User: The target is prophage integrase IntS, possibly just one domain of it.

Target sequence: MALSDTAIRNAKPQTKQYKLFDGGGLFLIVRPTGAKLWRLKYRFGGKELQLSIGTYPETTLKEARERREDARRTMDAGADPSVERKKVAAAAVLAAGSTFSVIAEE

Starting minibinder: SEEDIFLEFLADLETFMAKGKPREGESPVEKFRRIFREILRRTMERNGITSEKEYRRYGELYLKWLQ

In silico complex, binder last:
Amino acid sequence: MALSDTAIRNAKPQTKQYKLFDGGGLFLIVRPTGAKLWRLKYRFGGKELQLSIGTYPETTLKEARERREDARRTMDAGADPSVERKKVAAAAVLAAGSTFSVIAEE
Amino acid sequence: SEEDIFLEFLADLETFMAKGKPREGESPVEKFRRIFREILRRTMERNGITSEKEYRRYGELYLKWLQ
Repeated sequence: MALSDTAIRNAKPQTKQYKLFDGGGLFLIVRPTGAKLWRLKYRFGGKELQLSIGTYPETTLKEARERREDARRTMDAGADPSVERKKVAAAAVLAAGSTFSVIAEE
Repeated sequence: SEEDIFLEFLADLETFMAKGKPREGESPVEKFRRIFREILRRTMERNGITSEKEYRRYGELYLKWLQ
């Protein structure tokens, strides 16, 4: 059964983390701390894998679903979405020309 | 694990870079550095990592992994 914004907003932390499922491999982890983390379970190269999608509420239900579809398009093109995300981040680091000392000083 | 936390960090970094507006007079590089710091701190704290020494260690590690 698909999630609603109300169900996500009202999800309470419990002693152990638990999952709320939207379907199509998308789920929300609710941590005991109250953090709500989007994940996508997917298959690639014969393996079951998970992609971190983002954190609720900064990543909304709508956006999480859009990122699931983006990940599916990446897989349809023959690429692992997790690897492609790392490549994008790596390119941004290179373009910034930054060491951690430089990043931390600001 | 450190890799699982890294993947959380990357997802939020992507989100905030896409949604975040540059501050007045902020260059694209300055925006990237600011958001990197903010998201790293947020991710570390979410995972119970609050010491400044560990924050710097994770930052250096994650930059190494991206290079």

All structures and binding outcomes here are computed from models, not measured.

In the first round, how do E8→N, F32→M, F36→L and R37→K affect recognition? Binder E8 pairs with target R31, while F32, F36 and R37 lie along the target's A92 to E106 stretch.

Expert: Predicted recognition suffers greatly, so the starting design remains the template. No reliable pose emerges. Losing a salt bridge and aromatic rings together may be too much, but no single substitution can be blamed.

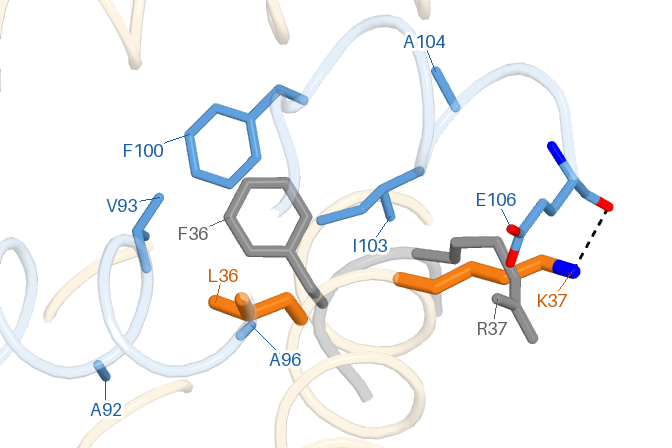
Binder R37→K and F36→L near target F100, I103 and E106, with old side chains gray, new ones orange and target residues blue. Dashes in these pictures mark polar contacts in a single prediction; a bond that most other predictions lack is treated as absent in the text.

User: Would ordering R37→I, R46→E, R56→I and L63→W give me a better binder? R37 pairs with target E106, R46 rests on target A35 and L37, and R56 and L63 both touch target F100.

Expert: No, a worse one is predicted. Binder W63 reaches target A96 and the S98 backbone, but I37 loses the salt bridge, and E46 and I56 only graze the target. Those losses may outweigh the gains.

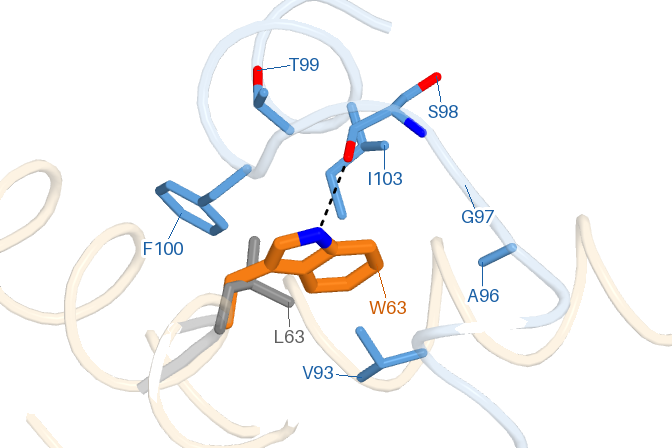
Binder L63→W beside target V93, A96, S98 and F100.

User: Tell me what F32→Q does to affinity. This helix 2 ring sits against target A92, V93 and A96.

Expert: It lowers predicted affinity. Glutamine hydrogen-bonds to the target's A96 backbone but leaves A92 and V93. A polar amide is probably a poor substitute for a ring covering this nonpolar helix face.

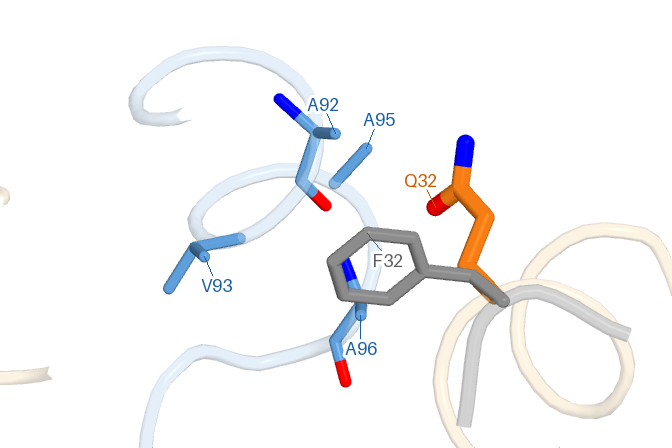
Binder F32→Q beside target A92, V93 and A96.

User: Does R46→T alone make the binder stick better? The arginine lies across target A35 and L37.

Expert: No, modelled binding worsens. Threonine merely brushes target T33 and A35. Arginine's long chain can serve as a packing surface, and threonine seems too short to replace it.

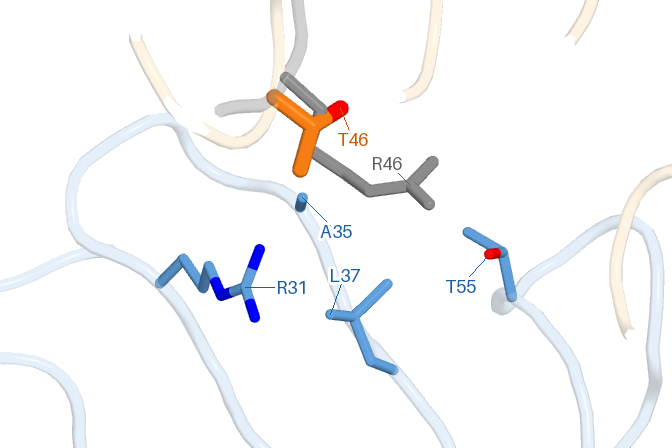
Binder R46→T near target A35 and L37.

User: Does a variant with K19→M and E60→S bind less or more avidly? K19 bonds to target E63 and the E58 backbone, and E60 touches target F100.

Expert: Far less avidly, by prediction, with no dependable pose. Methionine cannot make lysine's salt bridge or side-chain hydrogen bond, a plausible cause, though E60→S may contribute.

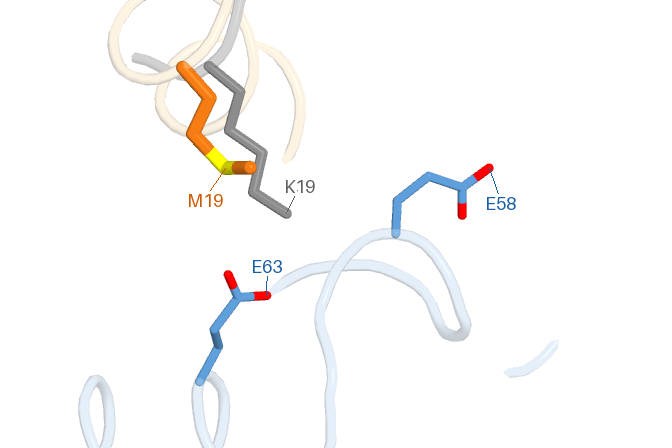
Binder K19→M near target E58 and E63.

User: How does L66→Y affect recognition? This helix 3 leucine nestles against target A89, A90 and V93.

Expert: Recognition suffers badly in the prediction, and the complex has no trustworthy arrangement. Alanines let helices approach closely, so there may be no room for tyrosine's long, rigid side chain.

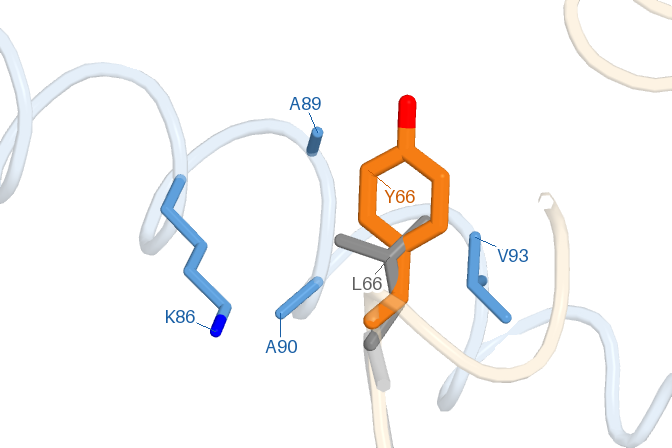
Binder L66→Y near target A89, A90 and V93.

User: Would E8→F, A11→W, D12→H and R33→Q give a better binder? In that order, the old residues contact target R31, S52 and I53, T55, and S98.

Expert: No, a much worse one is expected, without a credible pose. Bulky rings on helix 1 could crowd the target's strands while displacing polar bonds, but the effects cannot be separated.

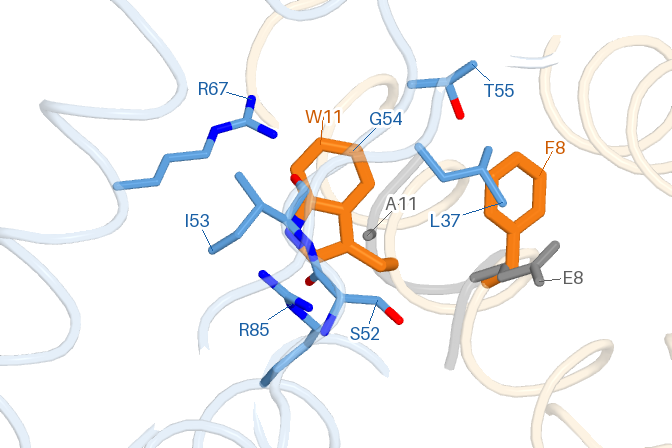
Binder A11→W and E8→F, laid onto the earlier design's pose, near target L37, S52, I53 and T55.

User: What does Y62→F do to affinity? This helix 3 tyrosine has no lasting contact with the target.

Expert: It raises predicted affinity, and the variant becomes the template. F62 also stays off the target, but binder W65 now leans on target K86 and hydrogen-bonds to it through its own backbone. Removing the hydroxyl may help helix 3 settle, an indirect effect at most.

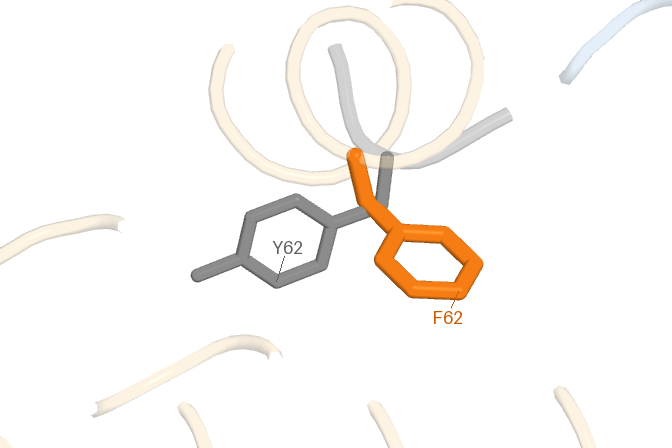
Binder Y62→F, with no target residue close enough to draw.

User: Do D4→Q, F32→W, R42→S and R46→T make it stick better? D4 grazes target R39, F32 covers target A92, V93 and A96, R42 pairs with target E58, and R46 touches target A35 and L37.

Expert: No, predicted binding is far worse. Binder Q4 hydrogen-bonds to target R39 and W32 reaches target I103, but S42 loses the salt bridge and T46 leaves target L37. R46→T was already unfavorable alone, so it probably shares the blame.

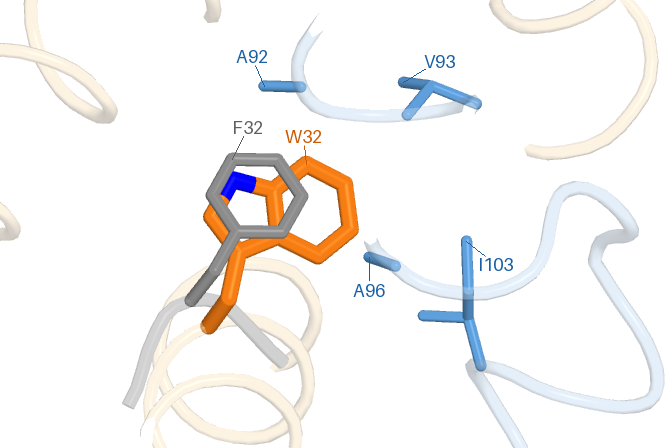
Binder F32→W beside target A92, V93, A96 and I103.

User: Is binding less or more avid with E8→T and F16→Y? E8 forms a salt bridge with target R31, and F16 touches target E58.

Expert: Less avid, in the model. Y16 keeps its contact, whereas T8 only skims the surface, and binder N47 also loses its hydrogen bond to target R31. Leaving that arginine without these partners is the likelier cause.

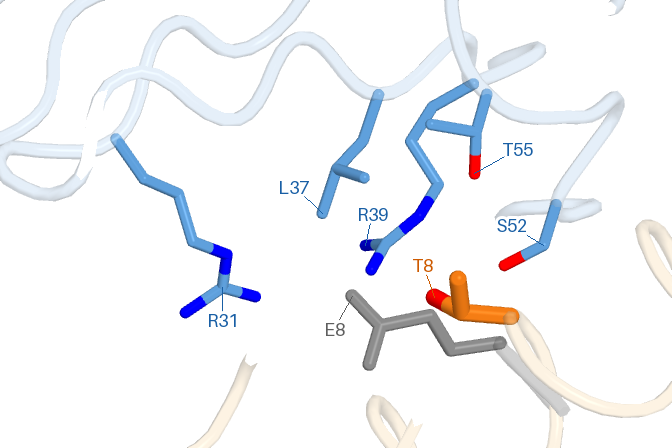
Binder E8→T near target R31, L37 and R39.

User: How do L7→E, E14→L, F16→A and G20→Q affect recognition? L7 brushes target S52 and R85, E14 pairs with that arginine, F16 touches target E58, and G20 makes no stable contact.

Expert: Predicted recognition improves, and all four enter the template. Binder E7 takes over the salt bridge to target R85 and hydrogen-bonds to target S82, while L14 lies against R85. A16 and Q20 stay clear, and binder R42 loses its pairing with target E58. Giving R85 both a charged partner and a nonpolar neighbor may explain the gain, though no substitution is isolated.

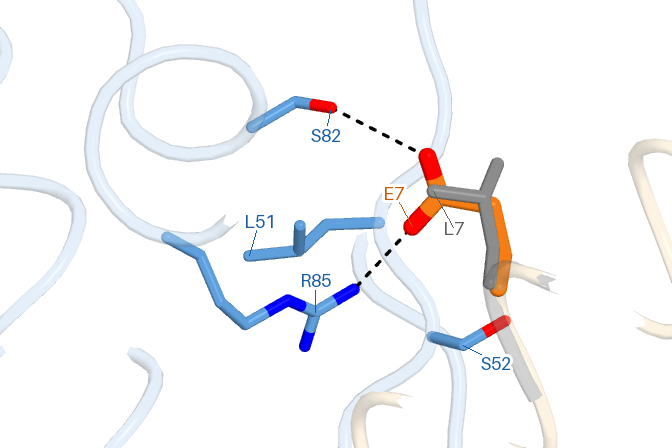
Binder L7→E near target S82 and R85.

User: Would ordering L10→D, N47→Y, R56→V and W65→V give a better binder? L10 touches target R85 and K86, N47 hydrogen-bonds to target R31, R56 meets target F100, and W65 rests on target K86.

Expert: No, the prediction is much worse and yields no convincing pose. Contacts on all three binder helices change at once, so the cause is unclear.

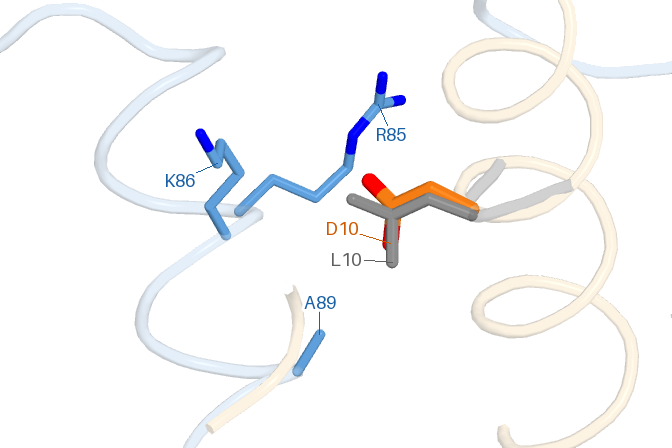
Binder L10→D, laid onto the earlier design's pose, near target R85, K86 and A89.

User: Tell me what E8→F alone does to affinity. The glutamate's partner is target R31.

Expert: It lowers computed affinity. The ring spreads over target L37, W38, R39, S52 and G54, yet the salt bridge goes, along with binder N47's bond to target R31. As with threonine, the arginine loses its partners, and wider contact apparently cannot compensate.

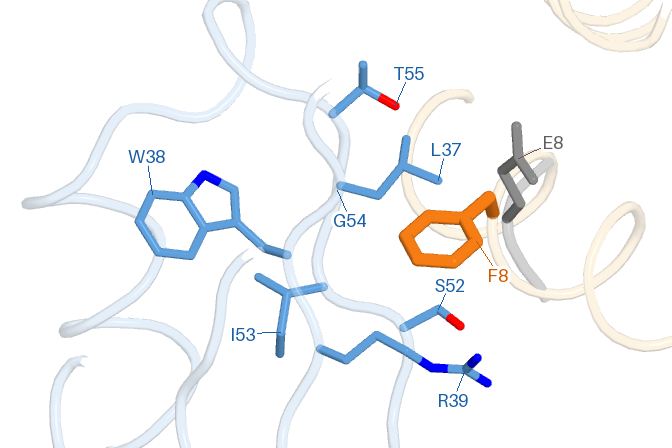
Binder E8→F beside target L37, W38, R39 and S52.

User: Do T15→S and E60→R make it stick better? T15 lies against target R67 and hydrogen-bonds to it, and E60 touches target F100.

Expert: No, predicted binding stays roughly where it was, and the template is unchanged. S15 keeps the hydrogen bond without the packing, and R60 just grazes target I103. The hydroxyl may be what counts at 15, unless the two effects cancel.

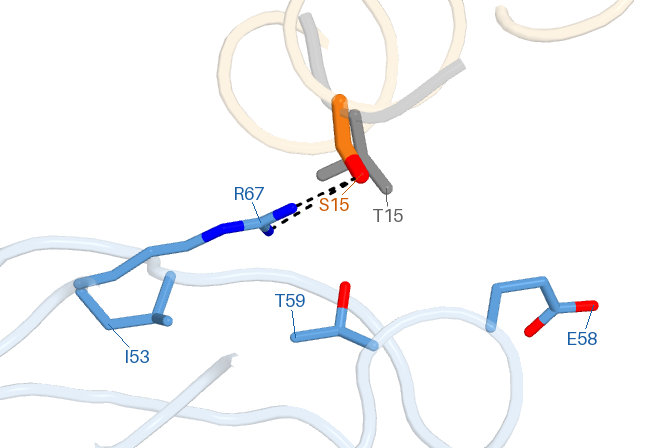
Binder T15→S near target T59 and R67.

User: Does the variant with A11→D and L66→I bind less or more avidly? A11 sits against target S52 and I53, and L66 against target K86 and A89.

Expert: Less avidly, the model suggests. D11 bonds to target R85 and the G54 backbone, and I66 adds target A90, but binder D12 loses its bond to the target's T55 backbone. The contacts don't readily explain the decline; burying a charge at 11 is one possibility.

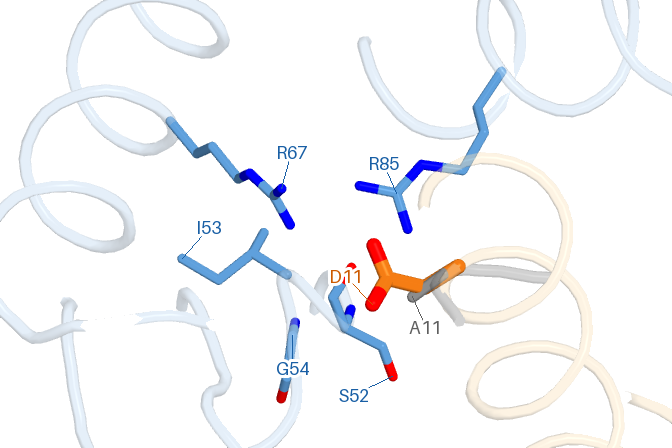
Binder A11→D near target S52, I53, G54 and R85.

User: What is the effect of N47→S on recognition? This helix 2 asparagine hydrogen-bonds to target R31.

Expert: Predicted recognition suffers. Serine, probably too short, holds no contact with the target. Binder E8 picks up a salt bridge to target R39, but that does not appear to make up for the loss at R31.

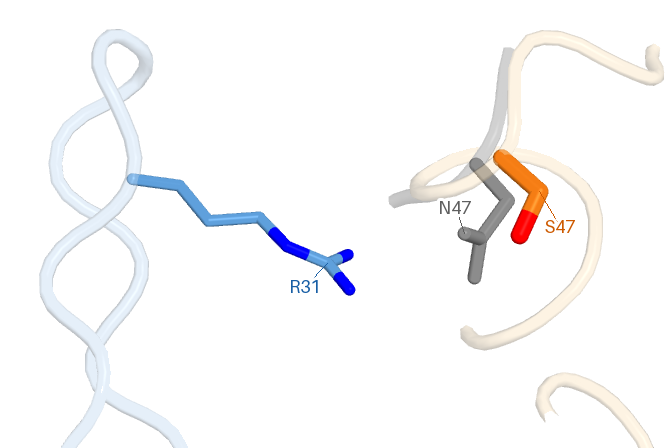
Binder N47→S near target R31.

User: Would L10→A and E45→R give me a better binder? L10 touches target R85 and K86, while E45 has no persistent target contact.

Expert: Yes, a better one is predicted, and both join the template. A10 only brushes target R85 and R45 stays away, but binder L14 now reaches target V88 and A89. A smaller residue at 10 may let helix 1 settle closer, though the charge reversal at 45 could also matter.

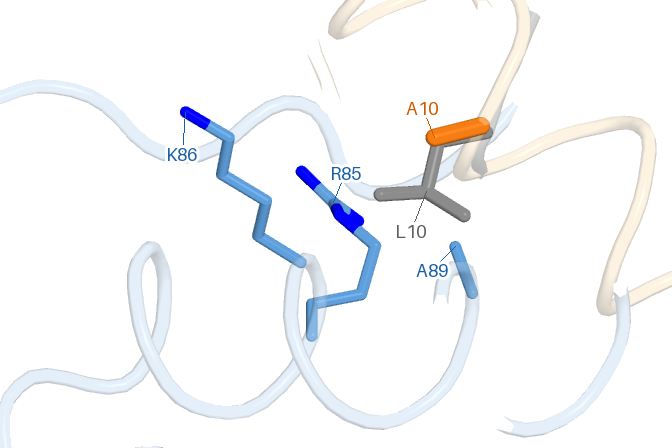
Binder L10→A near target R85, K86 and A89.

User: What do E7→M and F32→Y do to affinity? E7 pairs with target R85, and F32 covers target A92, V93, A96 and F100.

Expert: They lower predicted affinity. M7 touches target S82 and R85 without a salt bridge, and binder L14 leaves that arginine. Y32 keeps target A96 and gains V102 but gives up the rest, perhaps because its hydroxyl suits this nonpolar patch poorly. Either substitution could be responsible.

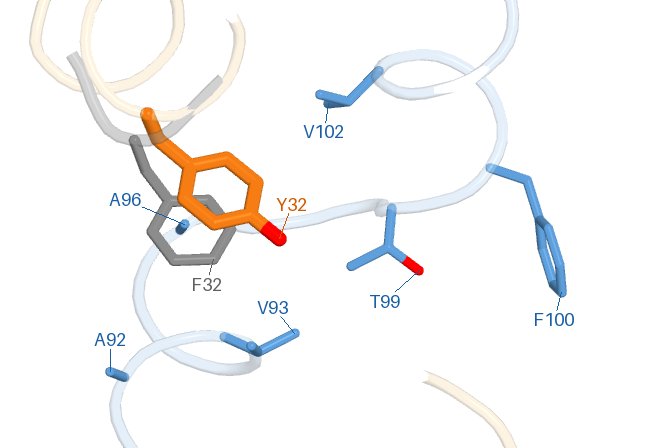
Binder F32→Y near target A92, V93, A96, F100 and V102.

User: Which design is best overall, and what does this target want?

Expert: The best carries Y62→F, L7→E, E14→L, F16→A, G20→Q, L10→A and E45→R. It is predicted to bind far better than the start, with a confidently modelled interface.

Final sequence: SEEDIFEEFAADLLTAMAKQKPREGESPVEKFRRIFREILRRTMRRNGITSEKEYRRYGELFLKWLQ

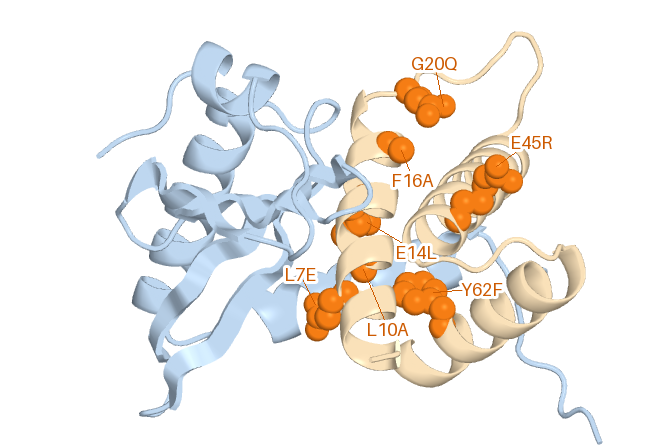
The whole final complex, with the target pale blue, the binder pale orange and side chains that differ from the start as orange spheres.

The predictions favor polar partners for the target's arginines. Binder E8 and N47 both engage target R31, and replacing either alone is unfavorable. Target R85 seems best served by binder E7 with nonpolar L14 alongside, and target R67 by a hydroxyl at binder position 15. Binder D12 bonding to target T55 and K19 pairing with target E63 persist too, although neither was changed alone.

They also favor well-fitted nonpolar side chains along the target's A89 to F100 stretch, supplied by binder F32, L63 and L66. A long side chain at binder 46 covers target A35 and L37. Phenylalanine is preferred to tyrosine at binder 62, apparently indirectly, and small residues look suitable at 10 and 11, on evidence from combined substitutions.

What the predictions discourage is a polar residue at 32, tyrosine at 66, shortening 46 or 47, and trading the salt bridge at 8 for a larger nonpolar contact.